The binder, a nanobody, covers a largely helical patch on a DsbA family protein from Streptomyces, where exposed hydrophobic side chains lie beside acidic ones. All structures and binding effects described here come from computation, and none has been measured.

Target sequence: MSDSSAAPVVLDVWCELQCTDCRTALSDLRALRARFGDRLEFRLRHFPLEKHKHAFAAAQAAEEALAQGRGWEYVEAVLTRVEELDREGEPFLVRVARELGLDAEEFDTALIDGRHILIVDADQAEGKAIGVSGTPTYVIGGERLDGGRSQEGLRERVEEITGRLLAG

Starting nanobody: EVQLVESGGGLVQTGDSLRLSCAASGSIDENSPMAWFRQAPGKQRELVARVMGYESTRYADFAKVRFTISRDTAKQTVYLQMSSLRPEDTAVYYCAVFHNYKIYWGQGTQVTVSS

Here is the predicted structure of the unmutated complex.
């Protein structure tokens, strides 16, 4: 009776840390995690918008936080305080890492030495190739769901798709 | 698996030019991001130039005027043409490529610019 495949359903979250629509999406992401737990995996996909001066650096910062094991906590903290990112840039990114107990010296080095640049580039290129044009954008079960203009109904649609995939 | 082999480094004089090459073994996508980085003694590694797909290139500020990155997709090779070299360009230069959700790094090639 149990499904031995046990693999979680994957929700790709195309996101950009200077995007206030992505901040708005945080309540839905929390609700989804509360409902499905570890049966729904969020995978951060970078789509830094050219108009946002600090978006690329923030994407690199999120990758370093992921490498240090607190990626989504970092993403939420930065998005919640997006106005500080807008004003201060990289010093803010390092300060959030320190507040979360991450290795701030390694974090500061990672923003300089380029270790994450190509990962962010690859996400942005893939996003463009599959039609991502704004953030947030969700991809789940082969379906792309655009949240950049309106997020009404998106959580419910993700819930529907997740439930279908888990029942399969 | 991808292996990167850099070549073209060496000892040169201030004002000289060098062309670095980096060939990737194994099959990579033609629009895989590729880049050159450098690390001078006692300093952190830093980006020099990157190419994202066929036409999109970006450069560090110090490189914008004097260095050119290019790619030969058929040979899976990325080049860095360096002109008007200065002693501060002395570093190990590394090639990198993103492929199949991983970043691969070359072993590096030494560039030494004497005054």
């Amino acid at each position: 009776m149990s499904d031995s495949s046990a693999a979680p359903v994957v929700l790709d979250v195309w996101c950009e840390l200077q995007c206030t629509d992505c901040r708005t999406a945080l309540s839905d992401l929390r609700a989804l995690r509360a409902r499905f737990g570890d049966r729904l995996e969020f995978r951060l996909r970078h789509f830094p918008l050219e108009k946002h001066k600090h978006a690329f650096a923030a994407a690199q910062a999120a990758e370093e936080a992921l490498a240090q094991g607190r990626g989504w906590e970092y993403v939420e903290a930065v998005l919640t305080r997006v106005e500080e990112l807008d004003r201060e840039g990289e010093p803010f990114l390092v300060r959030v890492a320190r507040e979360l107990g991450l290795d701030a010296e390694e974090f500061d080095t990672a923003l300089i030495d380029g270790r994450h640049i190509l990962i962010v580039d690859a996400d942005q290129a893939e996003g463009k190739a599959i039609g991502v044009s704004g953030t947030p954008t969700y991809v789940i079960g082969g379906e792309r769901l655009d949240g950049g203009r309106s997020q009404e109904g998106l959580r419910e649609r993700v819930e529907e798709i997740t439930g279908r995939l888990l029942a399969g | 698996e991808v292996q990167l082999v850099e070549s073209g480094g060496g000892l040169v004089q201030t004002g000289d030019s060098l062309r670095l090459s980096c060939a990737a073994s194994g099959s990579i996508d033609e629009n895989s991001p590729m880049a050159w980085f450098r690390q001078a003694p006692g300093k952190q590694r830093e980006l020099v130039a990157r190419v994202m797909g066929y036409e999109s290139t970006r450069y560090a500020d110090f490189a914008k005027v004097r260095f050119t990155i290019s790619r030969d997709t058929a040979k899976q090779t990325v080049y860095l043409q360096m002109s008007s070299l200065r002693p501060e360009d002395t570093a190990v230069y590394y090639c990198a490529v993103f492929h199949n959700y991983k970043i691969y790094w070359g072993q590096g090639t030494q560039v030494t610019v004497s005054s």

Residues are numbered sequentially along each chain, without an antibody numbering scheme. The patch centers on the target's helical Ile117, Leu118, Ile119, Asp121 and Ala122. The nanobody meets it with CDR1, CDR2 and CDR3, while its framework reaches toward the target's Asp113 and Gly114. Each round is compared with the reference, the best design up to that point, which is initially the starting nanobody.

## Round 1: positions 35 and 50

As a result of mutating alanine 35 to glutamine and arginine 50 to isoleucine, predicted affinity decreases sharply. In the reference, Ala35 of CDR1 rests against the target's Leu118. Arg50 of CDR2 lies against the target's Phe56 and Ile117 and forms a salt bridge with Asp121. The variant has no reliable binding pose, so its contacts are unknown. Crowding at Leu118 and loss of the salt bridge are both plausible causes. Neither mutation is kept.

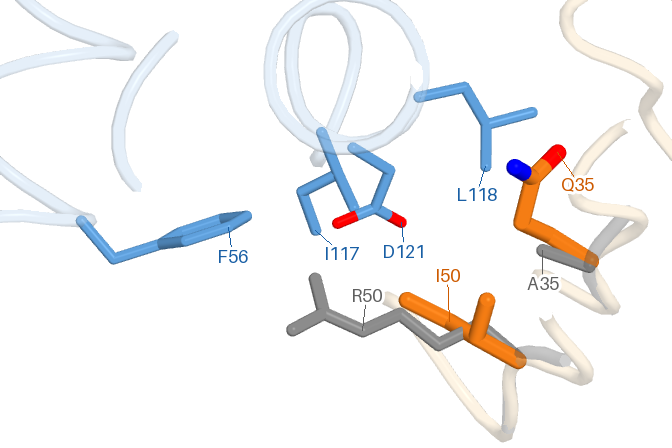
Alanine 35 to glutamine and arginine 50 to isoleucine, overlaid on the reference pose, with old side chains in gray, new ones in orange, and the target's Phe56, Ile117, Leu118 and Asp121 in blue. Dashes in these pictures mark polar contacts in a single prediction; the text goes by what most predictions agree on, which may be fewer bonds.

## Round 2: position 33

When introduced into this binder, proline 33 to methionine is predicted to impair binding severely. Pro33 of CDR1 sits against the target's Asp121 and Ala122, whereas the methionine variant cannot be placed with confidence. Proline is compact and restrains the backbone, so a long, flexible replacement may loosen the loop or fit poorly against the helix. Pro33 stays.

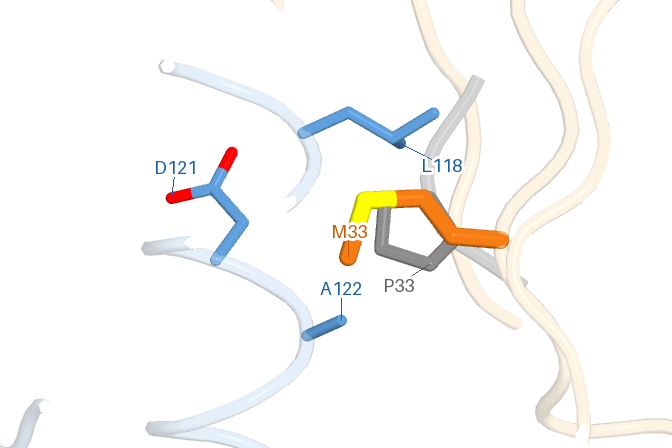
Proline 33 to methionine, near the target's Leu118, Asp121 and Ala122.

## Round 3: position 50

Modeling suggests that, upon mutation of arginine 50 to tryptophan, the binder loses affinity for the target. No dependable pose emerges. Tryptophan could in principle cover the target's Phe56 and Ile117, but it has no positive charge to pair with Asp121, which may account for the loss. The reference is unchanged.

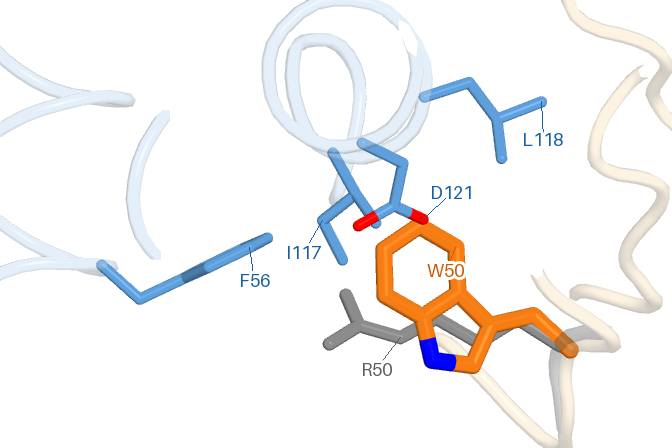
Arginine 50 to tryptophan, overlaid on the reference pose beside the target's Phe56, Ile117, Leu118 and Asp121.

## Round 4: position 103

Mutating isoleucine 103 to arginine seems to diminish predicted affinity. Ile103 of CDR3 contacts the target's Leu118 and Ile119, while the arginine variant's pose is uncertain. A long, charged side chain is probably a poor match for these hydrophobic neighbors, and the mutation is dropped.

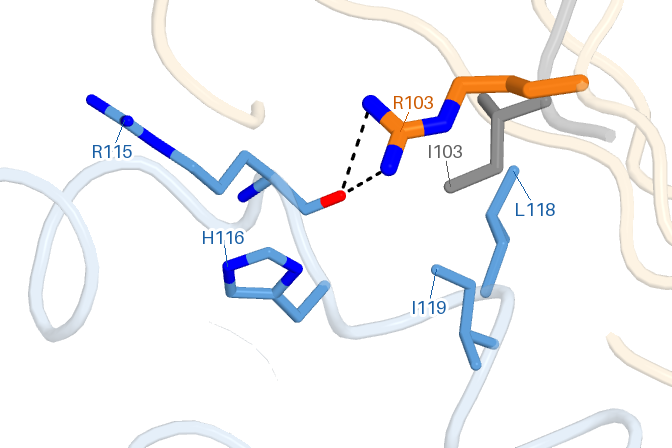
Isoleucine 103 to arginine, with the target's Arg115, His116, Leu118 and Ile119.

## Round 5: position 50

As a result of changing arginine 50 to methionine, computed affinity falls steeply. Methionine resembles the greasy stem of arginine but lacks its charged tip, and again no trustworthy pose results. Every replacement tried here is uncharged and fares worse, which suggests that the salt bridge to the target's Asp121 matters beyond simple packing. Arg50 is retained.

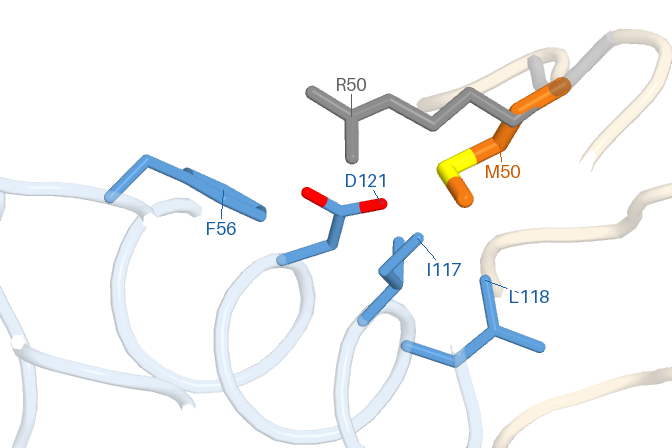
Arginine 50 to methionine, overlaid on the reference pose near the target's Phe56, Ile117, Leu118 and Asp121.

## Round 6: position 98

In this binder, phenylalanine 98 to tryptophan is expected to impair binding to the target. Phe98 of CDR3 lies across the target's Leu118, Ile119 and Ala122. The tryptophan variant yields no reliable pose, perhaps because the larger ring system does not fit against the helix. It is set aside.

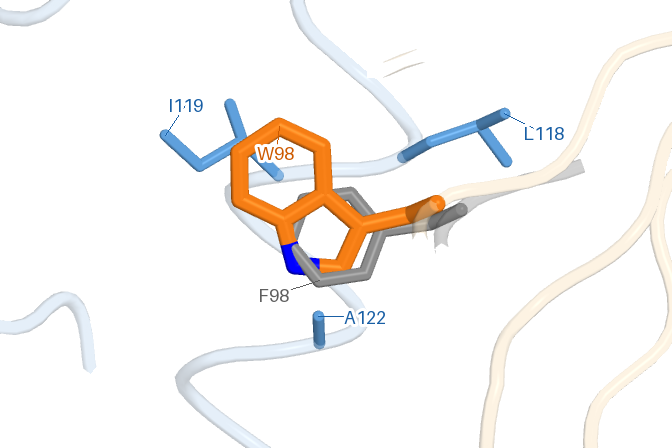
Phenylalanine 98 to tryptophan, facing the target's Leu118, Ile119 and Ala122.

## Round 7: position 33

Modeling suggests that, with proline 33 changed to glutamine, the binder loses much of its affinity. Proline's contacts with the target's Asp121 and Ala122 give way to an unresolved binding mode. A polar and a nonpolar replacement both do badly, so proline's small size or rigidity is the likely asset. The reference stands.

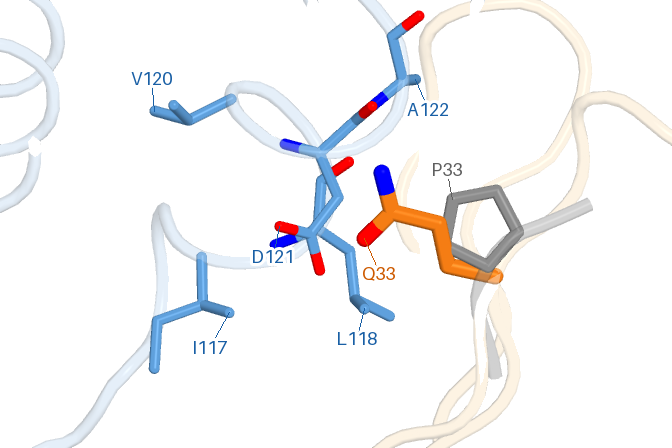
Proline 33 to glutamine, overlaid on the reference pose by the target's Ile117, Leu118, Val120, Asp121 and Ala122.

## Round 8: position 103

Mutating isoleucine 103 to threonine seems to enhance predicted affinity greatly. Isoleucine presses against the target's Leu118 and Ile119, whereas threonine only grazes Arg115 and Leu118. The contacts alone do not explain the gain, though a smaller side chain may let the neighboring residues settle better. This variant becomes the reference.

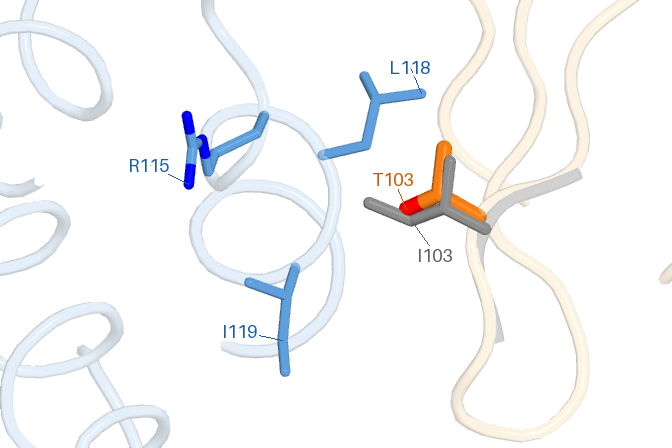
Isoleucine 103 to threonine, beside the target's Arg115, Leu118 and Ile119.

## Round 9: position 103

After mutation of threonine 103 to valine, predicted affinity holds about level. Valine restores packing with the target's Leu118 and Ile119, where threonine makes only glancing contact, without a clear benefit. The two are similar in shape and smaller than isoleucine or arginine, so size appears to count for more than polarity here. The reference keeps Thr103.

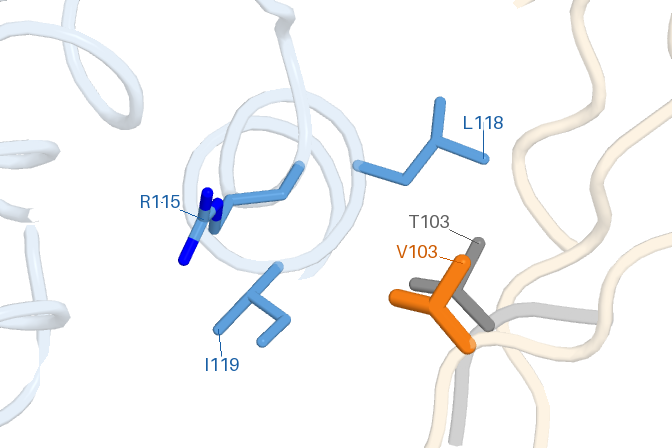
Threonine 103 to valine, with the target's Arg115, Leu118 and Ile119.

## Round 10: positions 52 and 101

When introduced together, methionine 52 to glutamine and tyrosine 101 to arginine improve modeled binding to the target. In CDR2, Met52 simply leans on the target's Asp121. Gln52 keeps that contact and adds hydrogen bonds to Asp121, including its backbone, and to Gln124.

In CDR3, Tyr101 only brushes the target's Arg43. Arg101 lies against Ile119 and forms a salt bridge with Asp123, although it approaches the like charge of the target's Arg45. Both mutations supply partners for polar groups on the target, and this round cannot divide the credit. Both enter the reference.

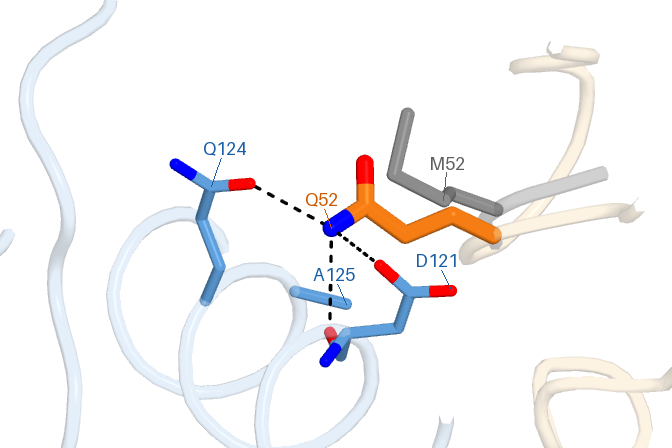
Methionine 52 to glutamine, near the target's Asp121, Gln124 and Ala125.

## Round 11: position 98

Modeling suggests that, upon mutation of phenylalanine 98 to leucine, the binder gains affinity. Leucine keeps contact with the target's Leu118 and Ile119 but gives up Ala122. The binder's Phe37 moves from the target's Gly114 onto Ile117 and Leu118, and its Gln52 gains a hydrogen bond to the backbone of Ala122. The binder's Pro33 loses contact with Leu118 and Asp121. Less bulk at position 98 may allow a better overall seating on the helix. Leu98 is carried forward.

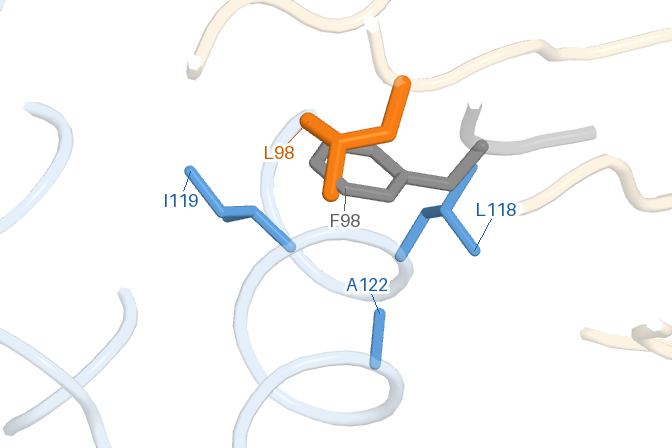
Phenylalanine 98 to leucine, against the target's Leu118, Ile119 and Ala122.

## Round 12: position 101

Changing arginine 101 to lysine seems to diminish computed affinity. In the current reference, Arg101 rests on the target's Arg43 and Ile119, hydrogen bonds to the backbone of Leu44, and forms salt bridges with Glu63 and Asp123. Lysine loses all of this and is left near the like charge of Arg43. The binder's Arg58 also stops packing against Asp121. Positive charge alone appears insufficient, probably because only arginine's longer reach and broad guanidinium group can engage these partners together. Arg101 stays.

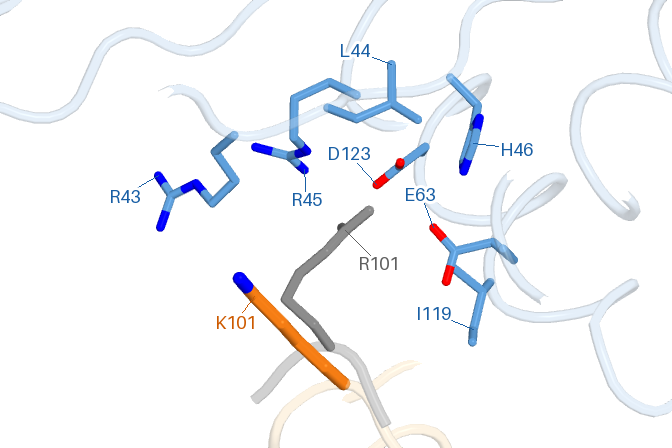
Arginine 101 to lysine, among the target's Arg43, Leu44, Arg45, Glu63, Ile119 and Asp123.

## Round 13: position 98

As a result of mutating leucine 98 to isoleucine, predicted affinity decreases. Isoleucine touches the target's Ala122 as well as Leu118 and Ile119. Elsewhere, the binder's Pro33 regains Asp121, its Phe37 regains Gly114, and its Arg45 forms a salt bridge with Asp113. However, Phe37 leaves Leu118, and the binder's Gln52 loses its hydrogen bond and packing with Ala122. This partly reverses the shift seen with leucine, suggesting that branching close to the backbone seats the binder less well. Leu98 remains.

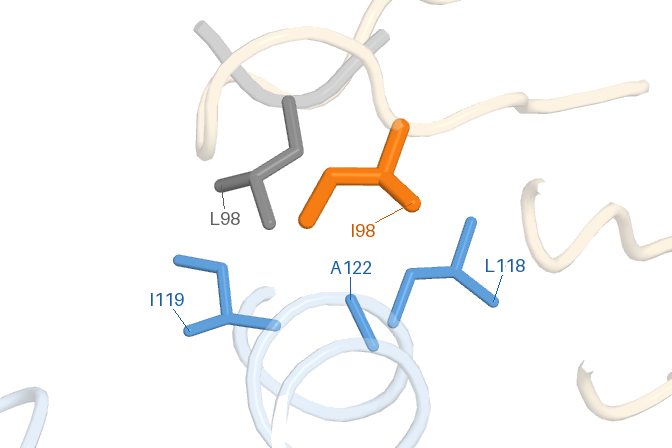
Leucine 98 to isoleucine, next to the target's Leu118, Ile119 and Ala122.

## Round 14: position 58

When introduced into this binder, arginine 58 to lysine has little or no predicted effect on binding. Arg58 of CDR2, which pairs with the target's Glu50 in the starting design, now packs against Asp121 and forms a salt bridge with it. Lysine loses the packing but preserves the bridge, so either positive side chain seems adequate. The reference keeps Arg58.

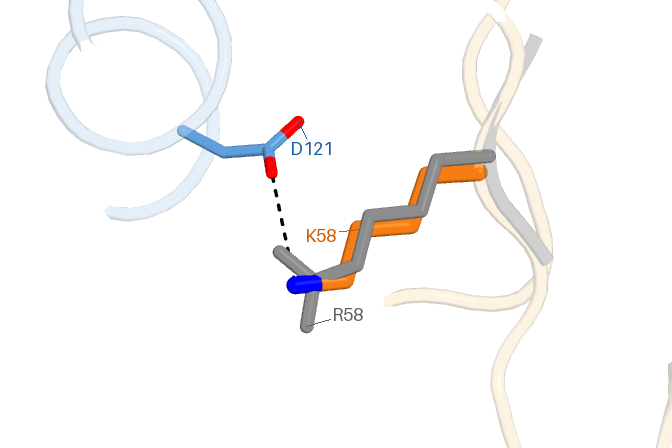
Arginine 58 to lysine, beside the target's Asp121.

## Round 15: position 101

Modeling suggests that, on changing arginine 101 to tryptophan, the binder suffers a large loss of affinity. Tryptophan retains only the packing with the target's Ile119, giving up the Glu63 and Asp123 salt bridges and the Leu44 hydrogen bond. The binder's Pro33 gains contact with Leu118, but its Phe37 loses that residue and its Arg58 packs no longer against Asp121. Hydrophobic bulk apparently cannot replace the polar network, and the mutation is discarded.

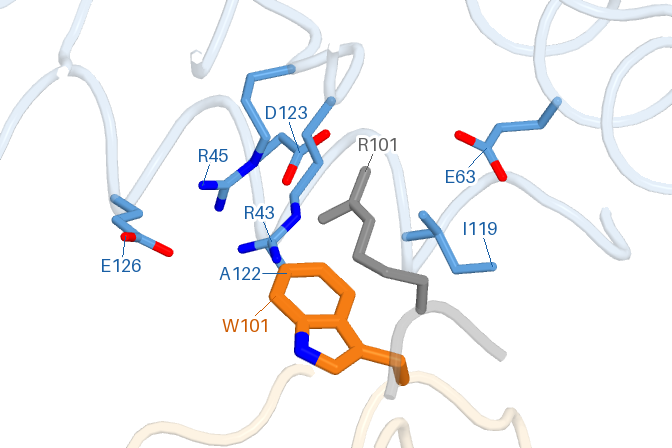
Arginine 101 to tryptophan, with the target's Arg43, Arg45, Glu63, Ile119 and Asp123.

## Round 16: positions 97 and 101

Mutating valine 97 to alanine and arginine 101 to tyrosine seems to diminish predicted affinity markedly. At position 97 in CDR3, both side chains merely skim the target's Leu118. Tyr101 makes only faint contact with the target's Arg45 and Ile119, forfeiting arginine's salt bridges and hydrogen bond. The binder's Phe37 trades Leu118 for Gly114, its Gln52 loses the Ala122 hydrogen bond, and its Arg58 loses packing with Asp121. The loss fits the other replacements of Arg101, although a contribution from Ala97 cannot be excluded. Neither mutation is kept.

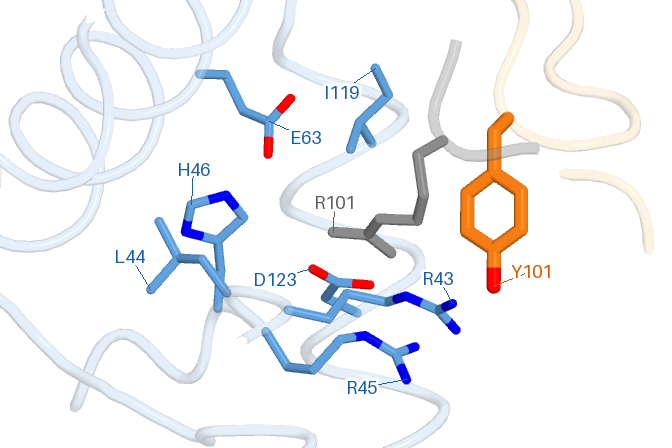
Arginine 101 to tyrosine, near the target's Arg43, Leu44, Arg45, Glu63, Ile119 and Asp123.

## The resulting design

The best design is the reference from round 11. It carries methionine 52 to glutamine, phenylalanine 98 to leucine, tyrosine 101 to arginine and isoleucine 103 to threonine. It is predicted to bind far better than the starting nanobody, and its interface is modeled with confidence.

Final nanobody: EVQLVESGGGLVQTGDSLRLSCAASGSIDENSPMAWFRQAPGKQRELVARVQGYESTRYADFAKVRFTISRDTAKQTVYLQMSSLRPEDTAVYYCAVLHNRKTYWGQGTQVTVSS

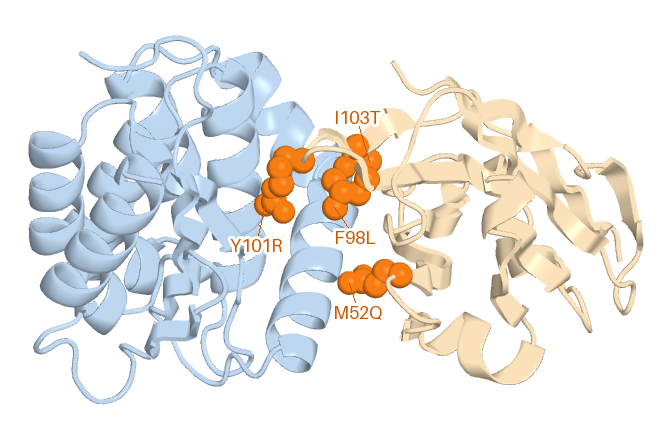
The whole final complex, with the target in pale blue, the binder in pale orange, and side chains that differ from the start as orange spheres.

## What this target wants

The predictions favor modestly sized side chains over the target's hydrophobic Ile117, Leu118 and Ile119. In the binder, Ala35 and Phe37 help cover this patch, leucine does best of the residues tried at 98, and threonine or valine suits 103. Proline is preferred at binder position 33, against the target's Ala122.

Around that center, the predictions favor positive partners for the target's acids. The binder's Arg50 and either arginine or lysine at 58 pair with Asp121, while position 101 calls specifically for arginine to span Glu63, Asp123 and the Leu44 backbone. The binder's Gln52 hydrogen bonds to the helix backbone, though its benefit is never tested alone.

The changes to avoid, by these predictions, are long flexible residues at binder position 33, uncharged ones at 50, aromatics or isoleucine at 98, lysine or aromatics at 101, and isoleucine or arginine at 103.